# Side-chain edits in a minibinder against a Bacteroidota Hpt domain-containing protein

The target is an Hpt domain-containing protein from Bacteroidota.

Target sequence: MEINYKLYRIREMAEGDEDFVKELVSAFLQEIPEDMFHLKEAVLEFNNTQIKYYAHKMKPTIDLFETGLLEDIIELEKMGNSTGNNSEIQTIFLKVITQLELVIAEMKLDFNIA

Starting binder sequence: DEEERREERLEALVREIFERAEARDGSLSPSEVFADFLFRALDYSDREEASPSDLRAIFRVLREIWRARKEAAQ

The predicted pose of the binder on its target:
């Protein structure tokens, strides 16, 4: 149904090869949950260096799959450079994680992936 | 053509990155190697502020590699 994500750019890159589209989605589902776990650990530990690292790592994927979170992940990356504003970091982190969980669940349904 | 030369250099770089990743760890499944390679290429494209045409060139190589691996596995 592609409600929480879009595949317009992905399908353009795949040039109509839906098997390749599925492979790209499978790669998302393999890697993004691990990045989310590490980002969560970084936020819980107030480790701004790791927050910046994982927000930066996730950014091109979040953008390419059109999750609507690009501005949020950019902001989270920038906040990794600041000190003393952990409540704003946690607010943006919760928005990012909540939306990514919806993306993951929808992708699994859309592509019949357990 | 400067844009065409840039695309050719990006395609060659991405292919070299893939060959290095494939040689690195034999314990990964083919899909895990592909996923690792994809995210390395995306990280490179973000750091270099890749244009839409740069990203298309990167995905052209990714699709070629993926197709070749599928054909070899059949």
């Amino acid at each position: 149904m592609e409600i929480n994500y879009k595949l317009y750019r992905i399908r353009e890159m795949a040039e109509g090869d839906e098997d390749f589209v599925k492979e790209l989605v499978s790669a998302f589902l393999q890697e993004i949950p691990e990045d989310m776990f590490h980002l969560k650990e970084a936020v819980l530990e107030f480790n701004n260096t790791q927050i910046k690292y994982y927000a930066h790592k996730m950014k091109p994927t979040i953008d390419l799959f059109e999750t609507g979170l690009l501005e949020d992940i950019i902001e989270l990356e920038k906040m990794g450079n600041s000190t003393g504003n952990n409540s704003e970091i946690q607010t943006i982190f919760l928005k990012v994680i909540t939306q990514l969980e919806l993306v993951i669940a929808e992708m699994k349904l859309d592509f019949n992936i357990a | 053509d400067e844009e065409e030369r840039r695309e050719e250099r990006l395609e060659a770089l991405v292919r070299e990155i893939f060959e290095r990743a494939e040689a690195r760890d034999g314990s990964l499944s083919p899909s895990e190697v592909f996923a690792d390679f994809l995210f390395r290429a995306l990280d490179y494209s973000d750091r270099e502020e890749a244009s839409p045409s740069d990203l298309r060139a990167i995905f052209r190589v990714l699709r070629e590699i993926w197709r070749a691996r599928k054909e070899a596995a059949q």

All structures and binding outcomes described here are predicted by computation, and none is measured.

## Candidate 1

Editing binder leucine 42 to lysine and leucine 62 to arginine makes the design less likely to bind, by the model. Lys42 still meets target Pro60, and Arg62 only grazes target Phe20, as the leucine does. Placing charges beside nonpolar residues may be the cost. The starting binder remains the working design.

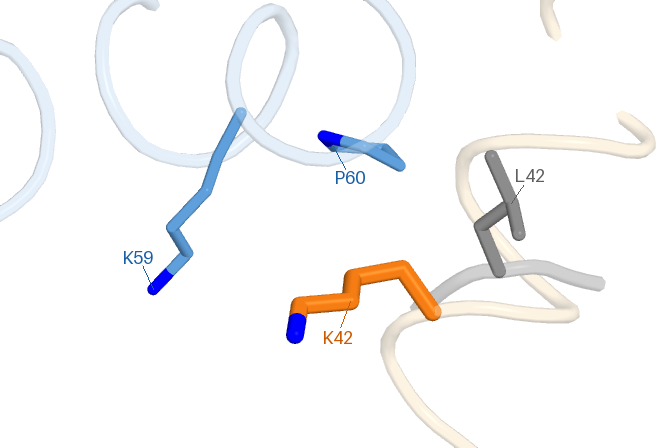
Leucine 42 (gray) to lysine (orange) near target Lys59 and Pro60 (blue), with the old binder overlaid on the new pose. Each close-up shows one of several predicted models, with close polar atoms joined by dashes; a bond that most other predictions lack is treated as absent in the text.

## Candidate 2

With phenylalanine 39 to leucine, arginine 56 to leucine and phenylalanine 59 to tyrosine, the model finds binding far less likely. No reliable pose emerges. In the working design, Phe39 contacts target Ala27, Glu31 and Thr61, Arg56 pairs with target Glu12, and Phe59 lies against target Met13, Leu24 and Leu64. Disturbing any of these could be responsible.

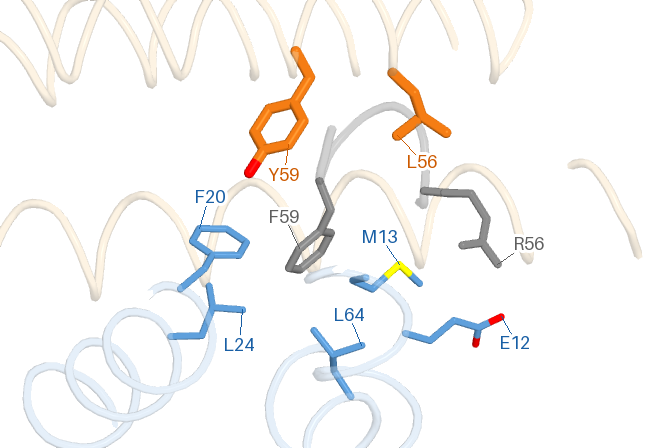
Phenylalanine 59 to tyrosine and arginine 56 to leucine, overlaid on the earlier pose, near target Glu12, Met13, Leu24 and Leu64.

## Candidate 3

Alanine 35 to histidine and arginine 56 to lysine give a design predicted to be more likely to bind. Alanine reaches only target Ala27, whereas the larger, polar His35 also touches target Ser26 and hydrogen-bonds to Glu23 and Gln30. Lys56 preserves the salt bridge to target Glu12. Both edits enter the working design.

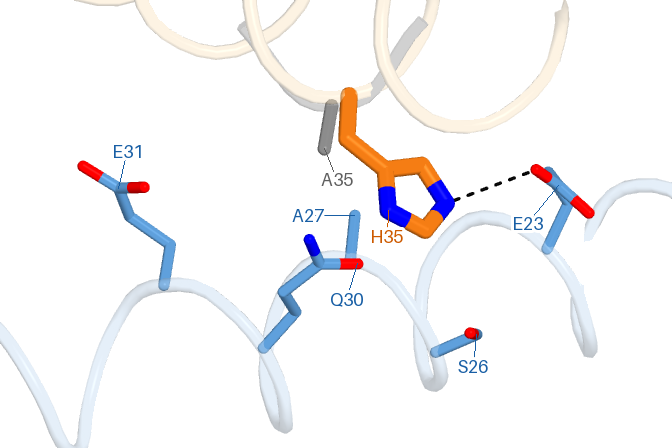
Alanine 35 to histidine, with target Glu23, Ser26, Ala27 and Gln30.

## Candidate 4

Histidine 35 to glutamine and lysine 56 to arginine leave the modelled likelihood of binding about the same. Gln35 rests against target Ala27 and Gln30 without histidine's hydrogen bonds, suggesting that a larger polar side chain can serve here without those particular bonds. The working design keeps His35 and Lys56.

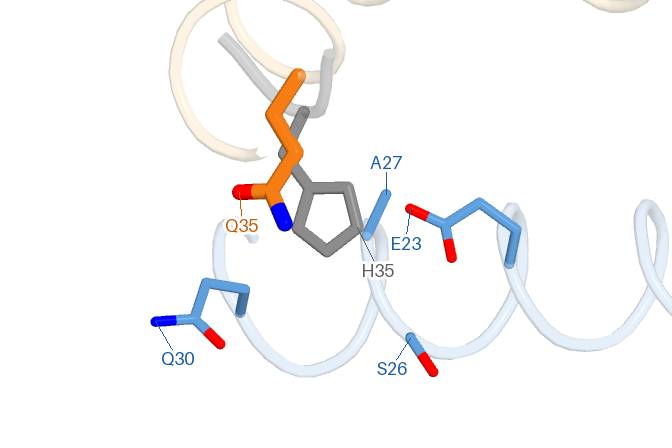
Histidine 35 to glutamine, with target Glu23, Ser26, Ala27 and Gln30.

## Candidate 5

After phenylalanine 34 to isoleucine and tryptophan 66 to phenylalanine, binding is less likely in the model. Both positions still contact target Phe20 and Glu23, and Phe66 retains target Asp19. The contacts do not explain the decline, although smaller side chains may cover this surface less fully.

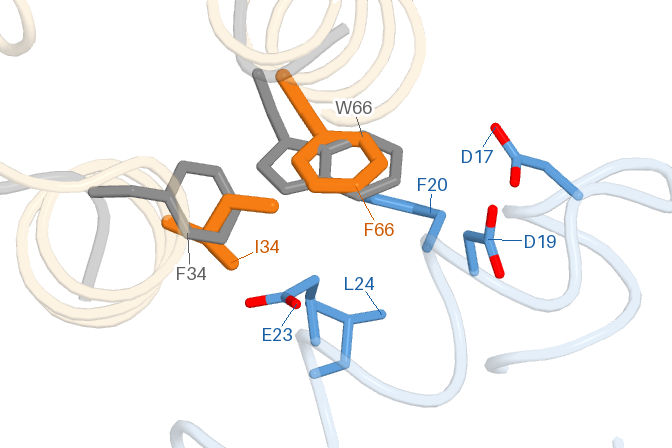
Tryptophan 66 to phenylalanine and phenylalanine 34 to isoleucine, with target Asp19, Phe20 and Glu23.

## Candidate 6

This candidate changes arginine 47 to serine and leucine 62 to tyrosine, and is predicted to be less likely to bind. Ser47 gives up a marginal contact with target His56. Tyr62 engages target Phe20, but the pose shifts and binder Phe34 trades target Phe20 and Glu23 for Leu24 and Ala27. The added ring may displace an existing one.

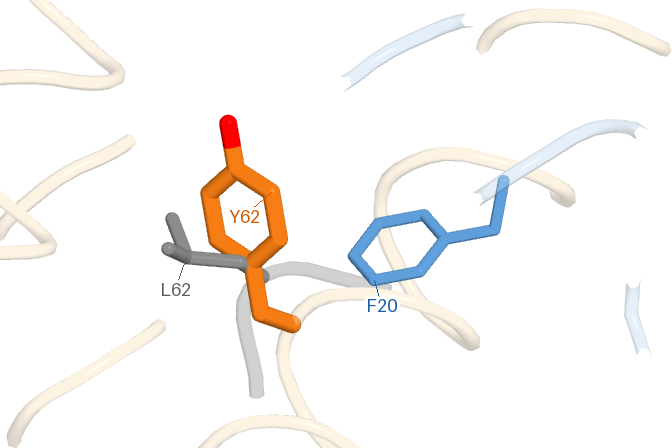
Leucine 62 to tyrosine, with target Phe20.

## Candidate 7

Phenylalanine 34 to proline, arginine 60 to lysine and arginine 63 to lysine together make binding less likely, by the model. Pro34 loses target Phe20 and Glu23, and proline can also distort a helix. Neither lysine holds target Glu15, which Arg60 brushes and Arg63 engages through a salt bridge.

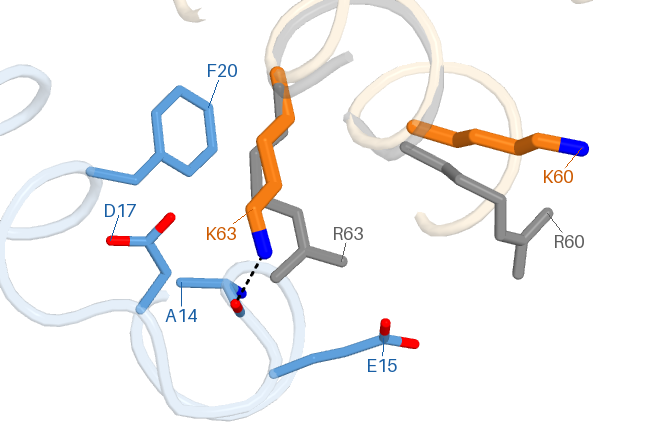
Arginines 63 and 60 to lysine, with target Ala14, Glu15, Asp17 and Phe20.

## Candidate 8

Combining phenylalanine 59 to isoleucine with tryptophan 66 to phenylalanine lowers the predicted likelihood of binding. Ile59 keeps target Met13 and Phe20 but no longer reaches Leu24 or Leu64, while Phe66 loses target Asp19. Both edits shrink side chains on the binder's third helix, and either could contribute.

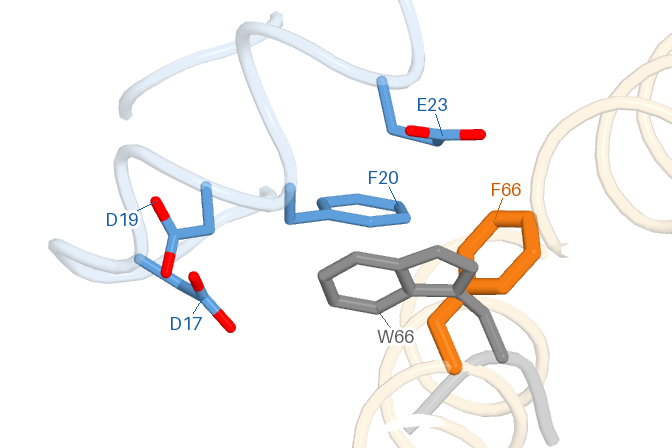
Tryptophan 66 to phenylalanine, with target Asp17, Asp19, Phe20 and Glu23.

## Candidate 9

Histidine 35 to valine and leucine 42 to tyrosine yield a candidate the model considers less likely to bind. Val35 cannot form histidine's hydrogen bonds and instead touches target Glu31. Tyr42 stays on target Pro60, but the binder moves and its Leu38 leaves target Leu24.

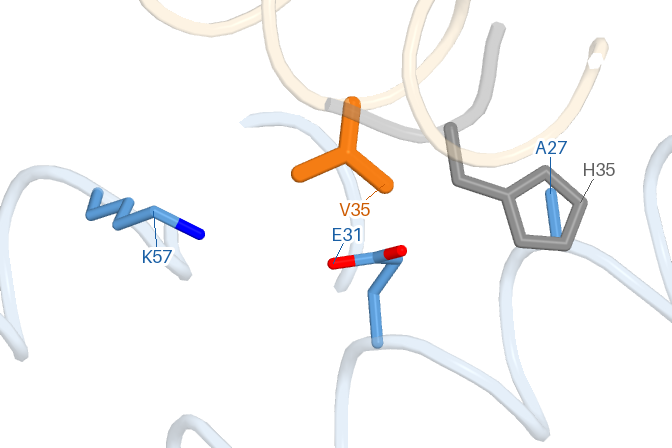
Histidine 35 to valine near target Ala27, Glu31 and Lys57, with the old binder overlaid on the new pose.

## Candidate 10

The edits are aspartate 46 to lysine, lysine 56 to phenylalanine and arginine 67 to proline, and predicted binding becomes far less likely. The binder cannot be placed reliably. The replaced residues form salt bridges with target Lys59, Glu12 and Asp17, respectively. Lost charge pairing, repulsion between lysines and a proline in the third helix are all plausible causes.

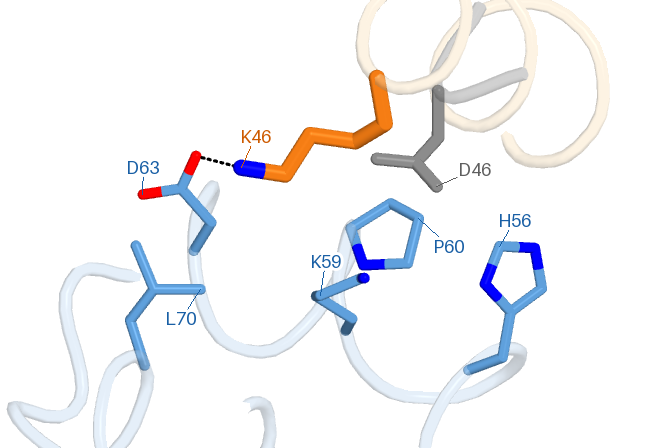
Aspartate 46 to lysine, with target His56, Lys59 and Pro60.

## Candidate 11

With arginine 20 to glutamine, phenylalanine 37 to leucine and leucine 38 to phenylalanine, the design is more likely to bind, by the model. On the second helix, Leu38 contacts only target Leu24, whereas Phe38 also reaches target Ala27, Leu64 and Phe65. Binder Leu42 gains target Thr61 and Leu64.

Fuller packing of this hydrophobic patch is the probable explanation, since binder positions 20 and 37 make no lasting target contact, but the edits are not tested separately. All three join the working design.

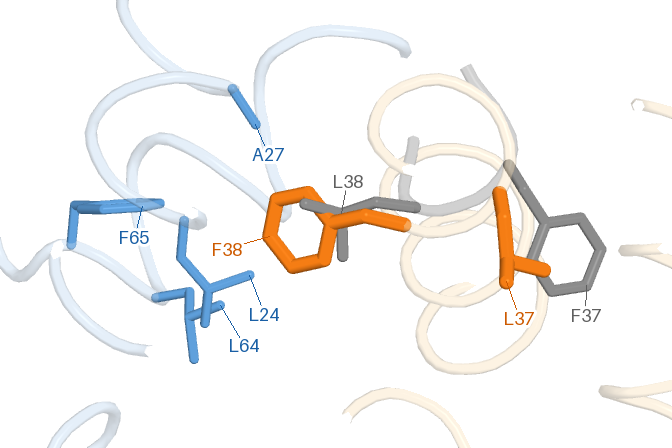
Leucine 38 to phenylalanine and phenylalanine 37 to leucine, with target Leu24, Ala27, Leu64 and Phe65.

## Candidate 12

Leucine 42 to aspartate and leucine 55 to isoleucine make binding far less likely in the model. Ile55 retains target Met13, but Asp42 loses target Pro60, Thr61 and Leu64, and the pose changes. A short, charged side chain probably suits this largely nonpolar patch poorly.

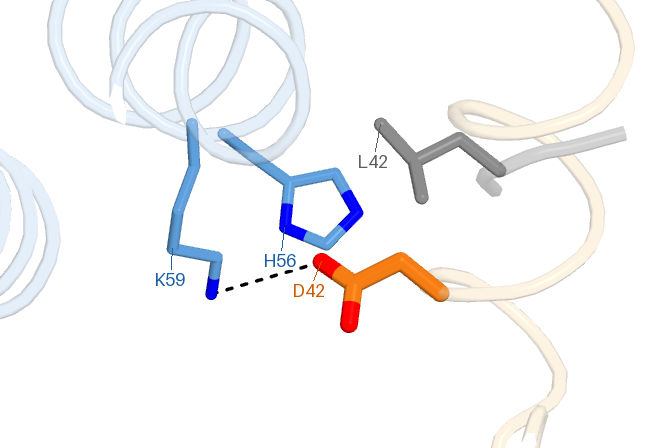
Leucine 42 to aspartate near target His56 and Lys59, with the old binder overlaid on the new pose.

## Candidate 13

Changing phenylalanine 38 to methionine, leucine 42 to tyrosine and tryptophan 66 to histidine sharply reduces the predicted likelihood of binding. Met38 loses the ring's contacts and merely skims target Thr61. Tyr42 keeps only target Pro60, and His66 only target Glu23. Packing thins at all three sites, so no single edit can be blamed.

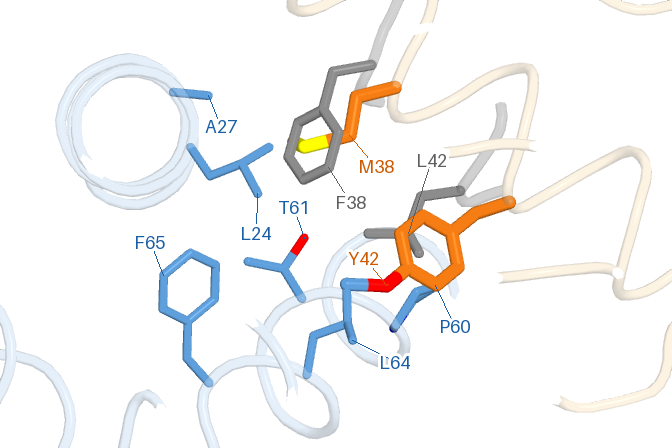
Phenylalanine 38 to methionine and leucine 42 to tyrosine, with target Leu24, Pro60, Thr61, Leu64 and Phe65.

## Candidate 14

Arginine 6 to isoleucine and arginine 60 to glutamine make the candidate more likely to bind, according to the model. Position 6, on the first helix, has no stable target contact before or after, and Gln60 gains only a glancing one with target Glu15. Binder Phe59 picks up target Phe20, while binder Lys70 loses its salt bridge to target Asp19. These changes do not clearly explain the gain. Both edits are carried forward.

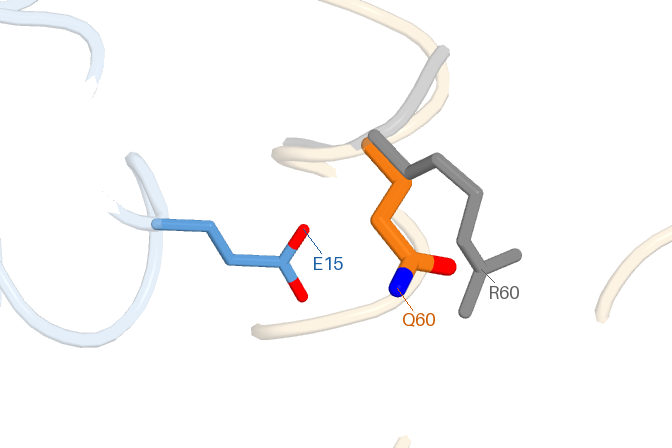
Arginine 60 to glutamine, with target Glu15.

## Candidate 15

Phenylalanine 34 to methionine, aspartate 43 to glutamate and phenylalanine 59 to isoleucine leave the design less likely to bind, by the model. Met34 keeps the ring's target partners, and Glu43 loses only a faint contact with target His56. Ile59 again falls short of target Leu24 and Leu64, the most evident loss.

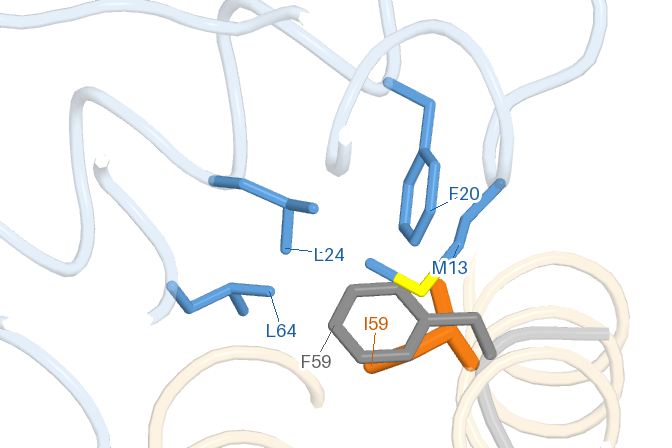
Phenylalanine 59 to isoleucine, with target Met13, Phe20, Leu24 and Leu64.

## Candidate 16

For isoleucine 58 to methionine with phenylalanine 59 to isoleucine, the prediction is that binding is less likely. Neither residue at binder position 58 engages the target steadily, and Ile59 loses target Leu24 and Leu64. The same loss accompanies the declines in candidates 8 and 15, which implicates the missing ring without isolating it.

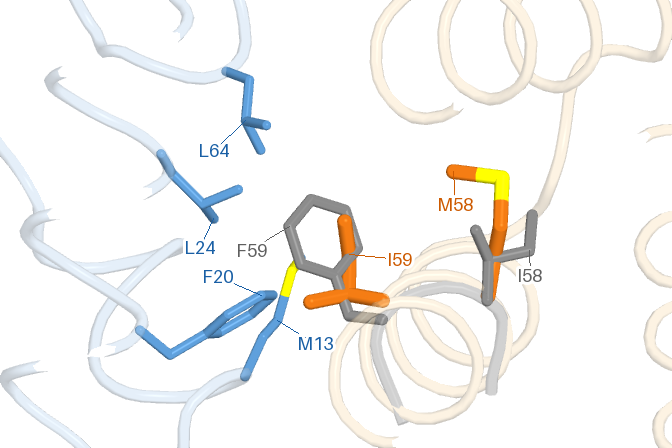
Phenylalanine 59 to isoleucine and isoleucine 58 to methionine, with target Met13, Phe20, Leu24 and Leu64.

## Candidate 17

Proline 52 to glutamate and alanine 68 to arginine produce a design computed to be less likely to bind. Glu52 adds a salt bridge to target Arg9, and position 68 still has no lasting target contact. The contacts do not account for this result.

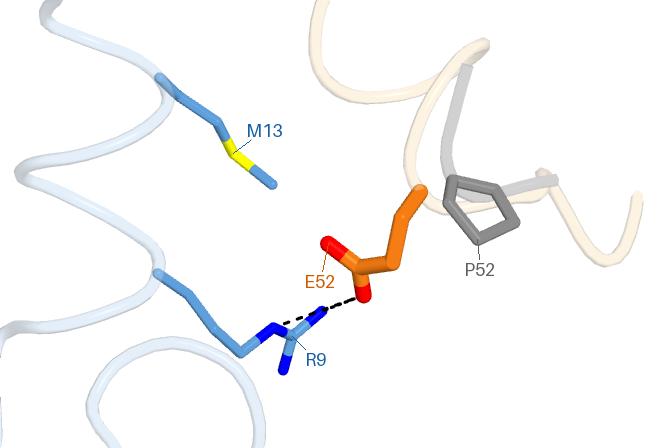
Proline 52 to glutamate, with target Arg9 and Met13.

## The final design and what the target favors

Candidate 14 is the best overall and is far more likely to bind than the starting binder, by the model. It carries Ile6, Gln20, His35, Leu37, Phe38, Lys56 and Gln60, accumulated in candidates 3, 11 and 14.

Final binder sequence: DEEERIEERLEALVREIFEQAEARDGSLSPSEVFHDLFFRALDYSDREEASPSDLKAIFQVLREIWRARKEAAQ

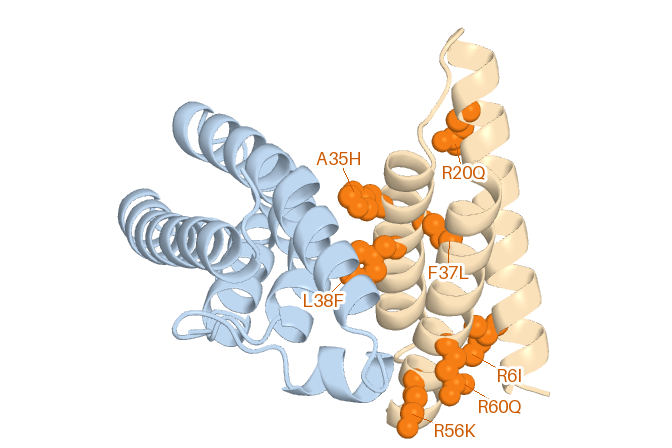
The final complex, with the target pale blue, the binder pale orange and side chains that differ from the start as orange spheres.

The predictions favor a hydrophobic face on the binder's second and third helices. Phenylalanines at 38 and 59 both reach target Leu24 and Leu64, and leucine at 42 covers target Pro60, Thr61 and Leu64. Aromatic Phe34 and Trp66 meet target Phe20 and Glu23, while Phe39 lies against target Ala27, Glu31 and Thr61. Around this core, the model favors histidine or glutamine at binder position 35, and the final design retains Arg63 paired with target Asp17.

The predictions argue against shrinking the aromatic residues, placing a charge or tyrosine at binder positions 42 or 62, introducing helical prolines, and removing several salt bridges at once. Because every candidate combines edits, these preferences for individual positions remain inferences.